Designing a nanobody against a Halobaculum DUF7508 domain

The site on this DUF7508 domain-containing protein, from an unclassified Halobaculum, mixes acidic and basic side chains with a few hydrophobic ones across helix, strand and loop. A binder has to cover the nonpolar surface without stripping water from charges it cannot pair. All structures and binding effects described here were computed, and none was measured.

Target sequence: MPIQKRWTKATVENVESRVPEGKGVYELKSFGELVFVGYSRFLRRDLAEVVGRQTPNYFRFQRVEYPEEARRVAARHFDRFVETNGSRPRWNTERP

Starting nanobody: QVQLQQSGGGLVQAGGSLRLSCAASGRTDSIYATGWFRQAPGKEREFVGGIARIFESATYADSVRGRFTISRDDAKATVYLQMNSLKPEDTAVYYCATGKSVFPLDRPELYDIWGQGTQVTVSS

Predicted complex (target, then binder):
Amino acid sequence: MPIQKRWTKATVENVESRVPEGKGVYELKSFGELVFVGYSRFLRRDLAEVVGRQTPNYFRFQRVEYPEEARRVAARHFDRFVETNGSRPRWNTERP
Amino acid sequence: QVQLQQSGGGLVQAGGSLRLSCAASGRTDSIYATGWFRQAPGKEREFVGGIARIFESATYADSVRGRFTISRDDAKATVYLQMNSLKPEDTAVYYCATGKSVFPLDRPELYDIWGQGTQVTVSS
């Protein structure tokens, strides 16, 4: 399935109510800018932790069936961002 | 409160290997990210690599990728830096650090608690 087009307000309550546990890709937005692209085997757990600690403004996610698919999709989104903006998302340390 | 105790290090010939340890004590279940940094005399501290709970694998600086490996033992609250194929330019004081924020891992100002440092010297 493609990543959600809509952004969800980044609160722990929204993560727990709207994000299923499972494998997928997620993106974070702050100050009108996409700041992070990542993948996870435990979307709900990991998004809840990052929202609570790093306090982005918004998140969105895409479920996938296989971990290798999650990484490839995240890498593709990362590459598209770099191609468009000339630099990595500010919170990414390296390519997924 | 978390405290970090480093061990390992020392003198090794080029091409050799060393394993550094970063053992945490205190409220170790609160540790979110661990980073490794190094600083040679007269140079700025540089990121070596790091690991966080939410990442599937560790992240490395380009200068050490393929030669250094980070692993962790959650039961011992310890993070390891395995350094292989060492070069004289790897000579530095190595620091481990933990922090509440994981993004990005390569910014030392985001880390709250620092280990004491351990010297690694790689001779020709």

Numbering is sequential along each chain rather than by an antibody scheme. Initially, the nanobody's CDR1 and CDR2 met the target helix bearing Glu49 and Arg53, while CDR3 stretched from that helix to the target's Trp91 and Thr93 loop. Each round mutated the baseline, the best design up to that point.

1. The variant combining serine 57 to asparagine and proline 104 to aspartate was predicted to bind far less tightly than the baseline. No reliable binding pose emerged. Ser57 in CDR2 had made no lasting contact, whereas Pro104 in CDR3 had rested on the target's Trp91 and Thr93. Burying a carboxylate there could be costly, though the mutations were not separated.

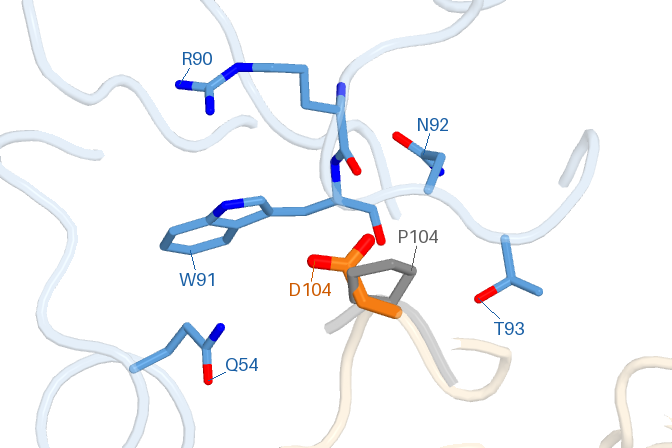
Proline 104 to aspartate, overlaid on the earlier pose near target Trp91 and Thr93, with the old side chain gray, the new one orange and target residues blue. Throughout, dashed lines are the polar contacts of just the one model drawn; the description keeps to bonds found in a majority of the models.

2. Tyrosine 32 to leucine with glutamate 56 to leucine, set against the baseline, gave a much weaker predicted binder with no dependable pose. Tyr32 in CDR1 had lain against the target's Glu49 and Arg53. Glu56 in CDR2 had touched target Tyr39 and held target Arg41 by a salt bridge and a backbone hydrogen bond, neither of which a leucine side chain can supply.

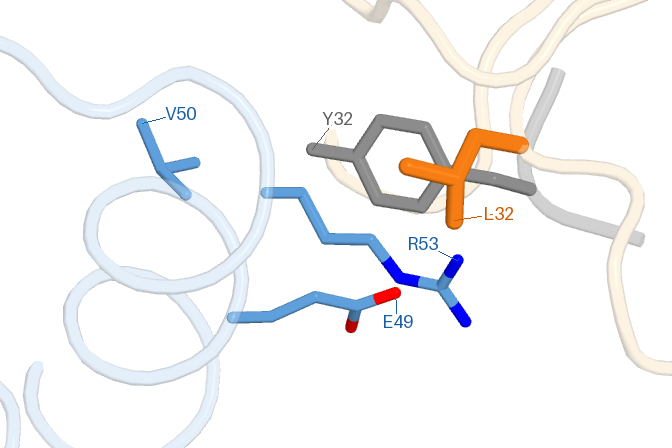
Tyrosine 32 to leucine, beside target Glu49, Val50 and Arg53.

3. Introduced together, arginine 53 to asparagine and phenylalanine 103 to serine produced a large loss in modelled binding and left the pose uncertain. The binder's Arg53, in CDR2, had only grazed target Glu49. Phe103 in CDR3 had nestled against target Val50, Gln54 and Trp91, a largely nonpolar patch that serine would probably leave uncovered.

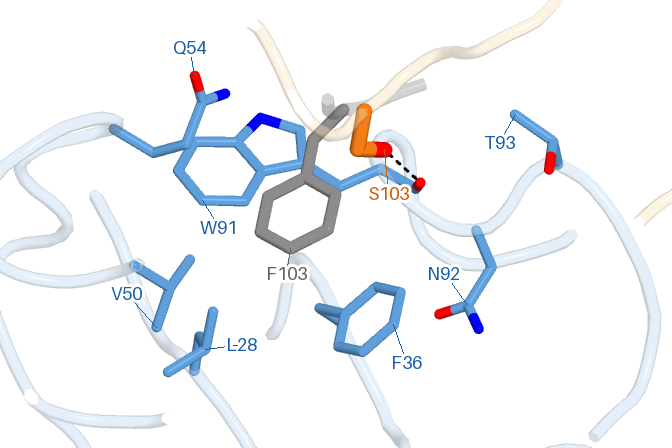
Phenylalanine 103 to serine, among target Leu28, Phe36, Val50 and Trp91.

4. With threonine 59 to tyrosine, the predicted interaction was essentially undisturbed, and the baseline stayed. This CDR2 position still leaned on target Thr93 and Glu94 but lost its hydrogen bond to Glu94, and the salt bridge from binder Asp106 to target Arg88 also went. Packing by the larger ring may have compensated.

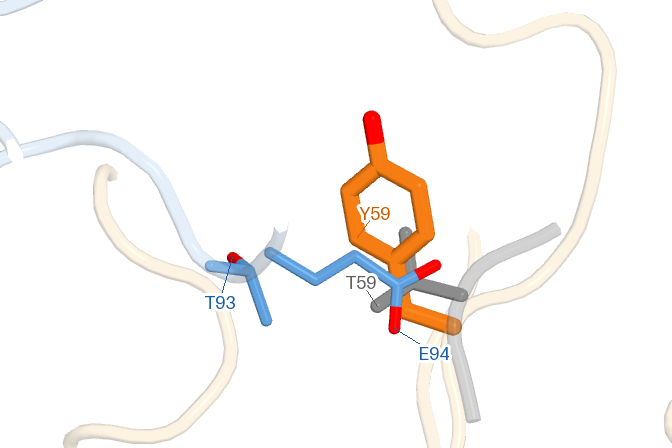
Threonine 59 to tyrosine, next to target Thr93 and Glu94.

5. The variant with isoleucine 54 to phenylalanine and phenylalanine 103 to glutamine was expected to bind far less tightly, and could not be placed reliably. Ile54 in CDR2 had sat against Asp46, Glu49 and Val50 of the target helix. A ring might crowd that spot, while glutamine at 103 would bring a polar amide to a greasy surface.

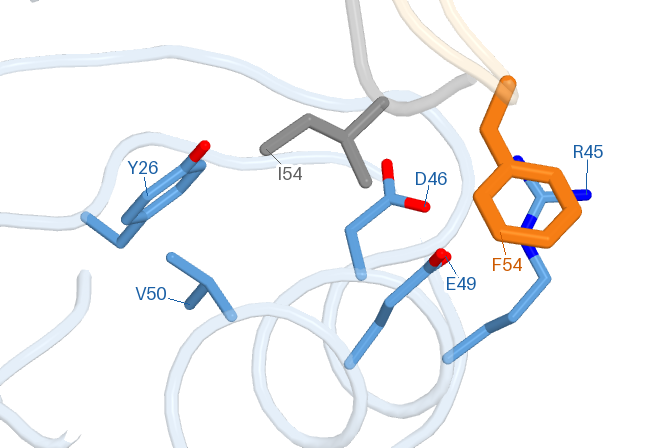
Isoleucine 54 to phenylalanine, overlaid on the earlier pose near target Asp46, Glu49 and Val50.

6. Isoleucine 54 to arginine with phenylalanine 103 to tryptophan made a much weaker predicted binder than the baseline, without a credible pose. Arginine could in principle pair with the target's Asp46 or Glu49, and tryptophan remained aromatic, but both were bulkier than the residues they replaced and may not have fitted.

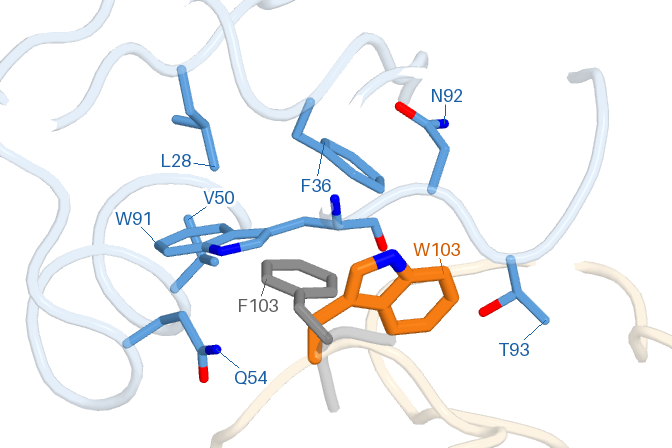
Phenylalanine 103 to tryptophan, overlaid on the earlier pose near target Phe36, Val50 and Trp91.

7. Brought into the baseline, serine 30 to glutamate and phenylalanine 103 to tryptophan caused a large computed loss in binding, with no settled pose. Ser30 in CDR1 had merely brushed the target's Arg53. Tryptophan was common to this round and the previous one, which suggested, without proving, that the space beside target Trp91 did not suit the larger ring.

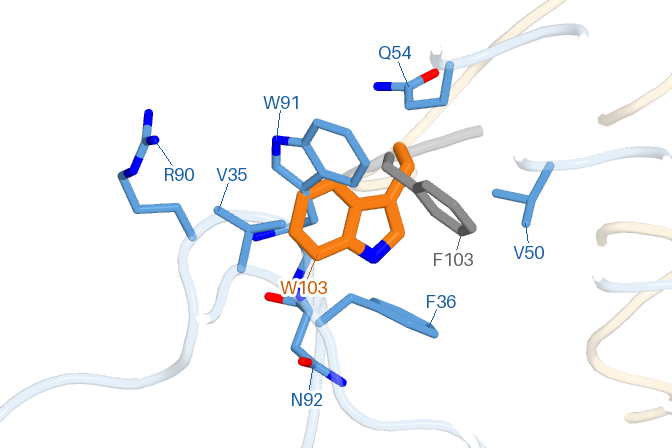
Phenylalanine 103 to tryptophan, overlaid on the earlier pose near target Val35, Phe36, Gln54 and Trp91.

8. Owing to serine 57 to proline and proline 104 to isoleucine, the modelled interaction was severely undermined. No trustworthy pose remained. Proline could have distorted CDR2, or a beta-branched residue could have sat awkwardly where Pro104 met target Trp91 and Thr93.

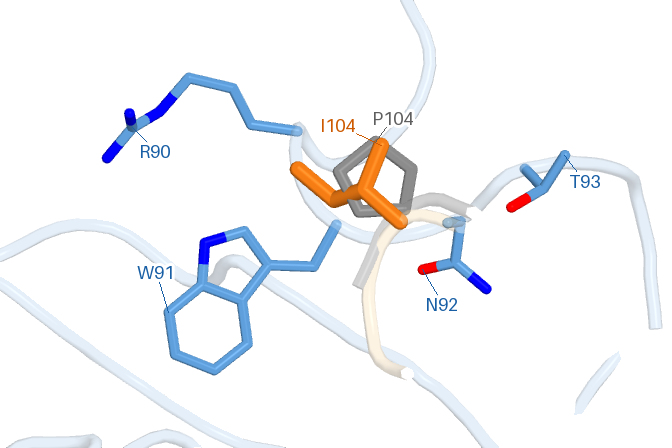
Proline 104 to isoleucine, overlaid on the earlier pose near target Trp91 and Thr93.

9. The variant carrying tyrosine 32 to serine and phenylalanine 103 to glycine was predicted to bind much less tightly, and its placement was unresolved. It removed the ring against target Glu49 and Arg53 along with the ring against target Val50 and Trp91, presumably leaving too little surface to bury.

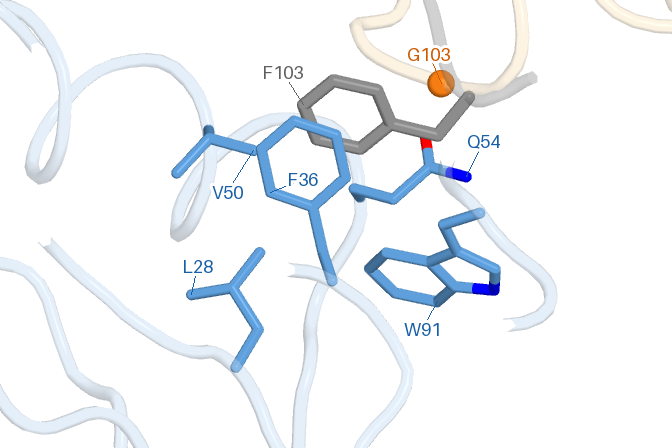
Phenylalanine 103 to glycine, overlaid on the earlier pose near target Phe36, Val50 and Trp91.

10. Arginine 53 to tyrosine with leucine 105 to tyrosine, compared with the baseline, yielded a far weaker predicted binder lacking a firm pose. The binder's Arg53 had been marginal, but Leu105 in CDR3 had both packed against target Thr93 and hydrogen-bonded to it through the backbone. A bulkier side chain might have shifted that backbone.

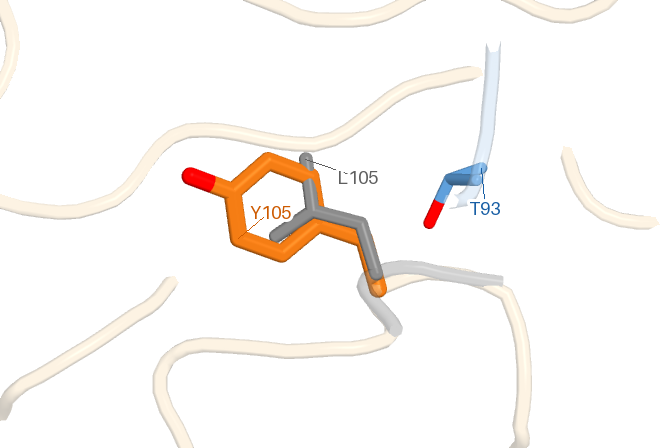
Leucine 105 to tyrosine, beside target Thr93.

11. Introduced alone, proline 104 to methionine produced a gain in predicted binding and became the baseline. Methionine kept the packing on target Trp91, formed a backbone-to-backbone hydrogen bond with it, and bonded through its backbone to target Thr93. Unlike proline, it has an amide hydrogen to donate, which may have helped. Binder Lys100 and Val102 also engaged target Gln54, although Lys100 neared the like-charged target Arg53. Binder Ile54 and Glu56 lost their packing on target Val50 and Arg41, respectively.

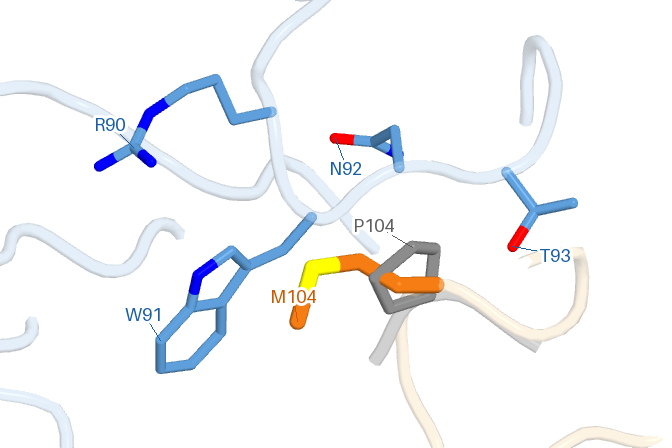
Proline 104 to methionine, alongside target Arg90, Trp91 and Thr93.

12. With tyrosine 32 to glutamate and isoleucine 54 to serine, the computed interaction was badly undermined and the pose became indeterminate. Both original residues had packed against target Glu49. The new glutamate, though near target Arg53, may have been repelled by Glu49, and serine offered little replacement surface.

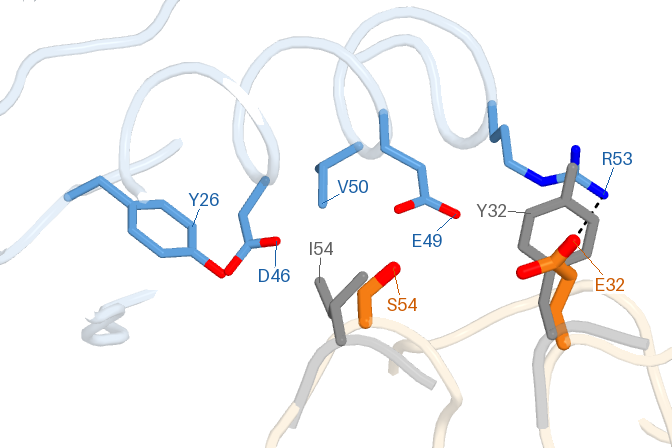
Isoleucine 54 to serine and tyrosine 32 to glutamate, near target Asp46, Glu49 and Arg53.

13. The variant with tyrosine 32 to leucine and threonine 59 to serine was expected to bind far more tightly than the baseline, and replaced it. Leu32 kept contact with target Arg53 but left Glu49, while Ser59 preserved threonine's packing and its hydrogen bond to target Glu94. Binder Ile54 shifted from target Glu49 to Asp46, and binder Ser101 lost its bond to target Gln54. Binder Lys100 no longer crowded target Arg53, perhaps easing repulsion, but the contacts hardly explained so large a gain. Since Leu32 was tolerated here, suspicion for round 2 fell on leucine at 56.

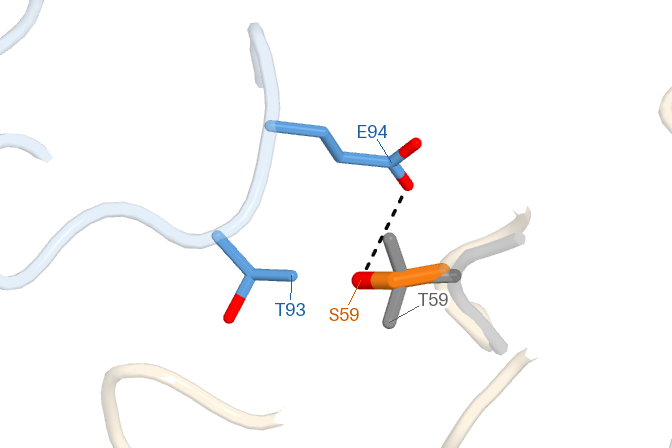
Threonine 59 to serine, next to target Thr93 and Glu94.

14. Valine 102 to phenylalanine with methionine 104 to proline, set against the baseline, gave a stronger predicted binder, and both were carried forward. Val102 in CDR3 had touched only target Gln54. Phe102 kept the backbone bond to it and spread over target Glu49, Val50 and Arg53, and binder Phe103 gained a backbone bond to Gln54 as binder Lys100 lost its own. The restored proline retained Trp91 packing but gave up methionine's backbone bonds and its contact with target Arg90. The new ring plausibly outweighed those losses and the close approach of the binder's and target's Arg53, though it was not tested alone.

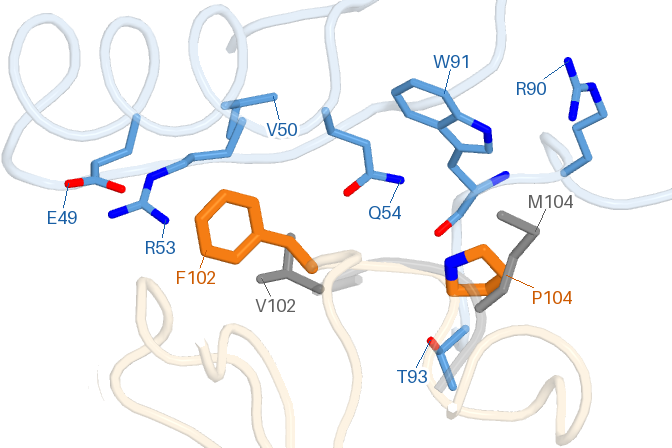
Methionine 104 to proline and valine 102 to phenylalanine, with target Glu49, Val50, Arg53 and Trp91.

15. Introduced into the baseline, glutamate 56 to aspartate and proline 104 to glycine produced a loss in modelled binding. Asp56 formed a salt bridge with target Arg41, which Glu56 by then scarcely reached. Gly104 traded packing on target Trp91 for a backbone bond to it. Binder Phe102 gained packing on target Gln54, but Phe103 lost its backbone bond there. Lost nonpolar contact and a floppier CDR3 may have cost more than the new bonds returned.

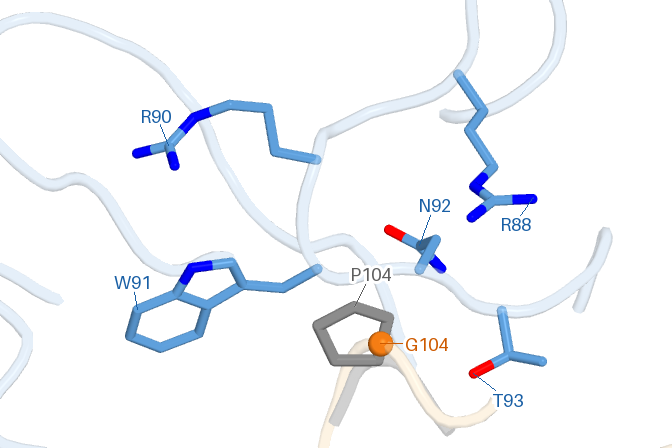
Proline 104 to glycine, near target Arg90, Trp91 and Thr93.

16. Due to phenylalanine 102 to tyrosine, the predicted interaction was undermined, and the baseline stood. Tyrosine added a hydrogen bond to target Glu49 and kept the other contacts except that with target Val50. An exposed polar bond was probably poor payment for that hydrophobic contact.

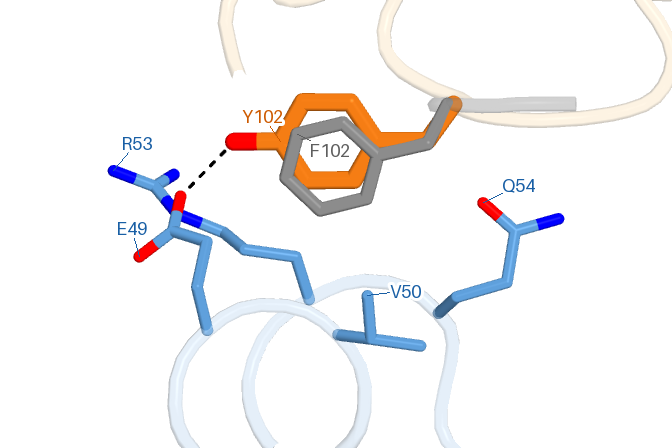
Phenylalanine 102 to tyrosine, beside target Glu49, Val50, Arg53 and Gln54.

The best design came from round 14 and differed from the start by Leu32, Ser59 and Phe102. It had a confidently modelled interface and was predicted to bind far better than the starting nanobody.

Final nanobody: QVQLQQSGGGLVQAGGSLRLSCAASGRTDSILATGWFRQAPGKEREFVGGIARIFESASYADSVRGRFTISRDDAKATVYLQMNSLKPEDTAVYYCATGKSFFPLDRPELYDIWGQGTQVTVSS

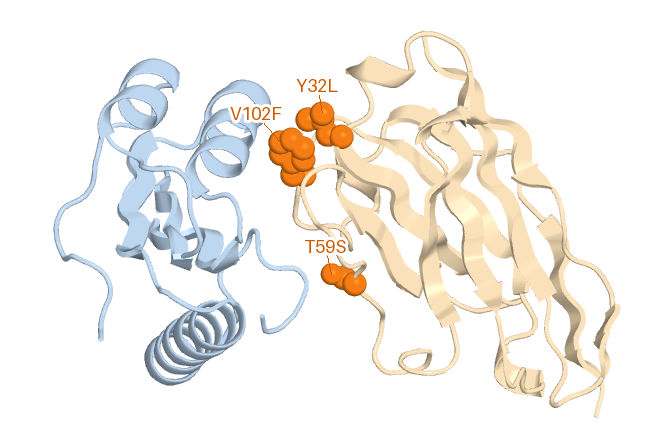
The whole final complex, with the target pale blue, the binder pale orange and side chains that differ from the start as orange spheres.

For this target, the predictions favored a hydrophobic CDR3 secured by backbone hydrogen bonds to target Gln54 and Thr93. Binder Phe102 covered the target helix around Val50, and Phe103 lay among target Leu28, Phe36, Val50 and Trp91. Proline or methionine at 104 packed on target Trp91, followed by Leu105 on target Thr93. Around this core, the favored design set Leu32 and Ile54 against the helix and a small hydroxyl residue at 59 against target Glu94. Its salt bridges ran from binder Arg53, Arg65 and Asp106 to target Glu49, Glu94 and Arg88, respectively.

The predictions disfavored a hydroxyl on the ring at 102. They also disfavored every replacement tried for Phe103 or Ile54, and aspartate, isoleucine or glycine at 104, although these always came with a second mutation. Above all, they argued against giving up snug nonpolar packing merely to add a polar bond.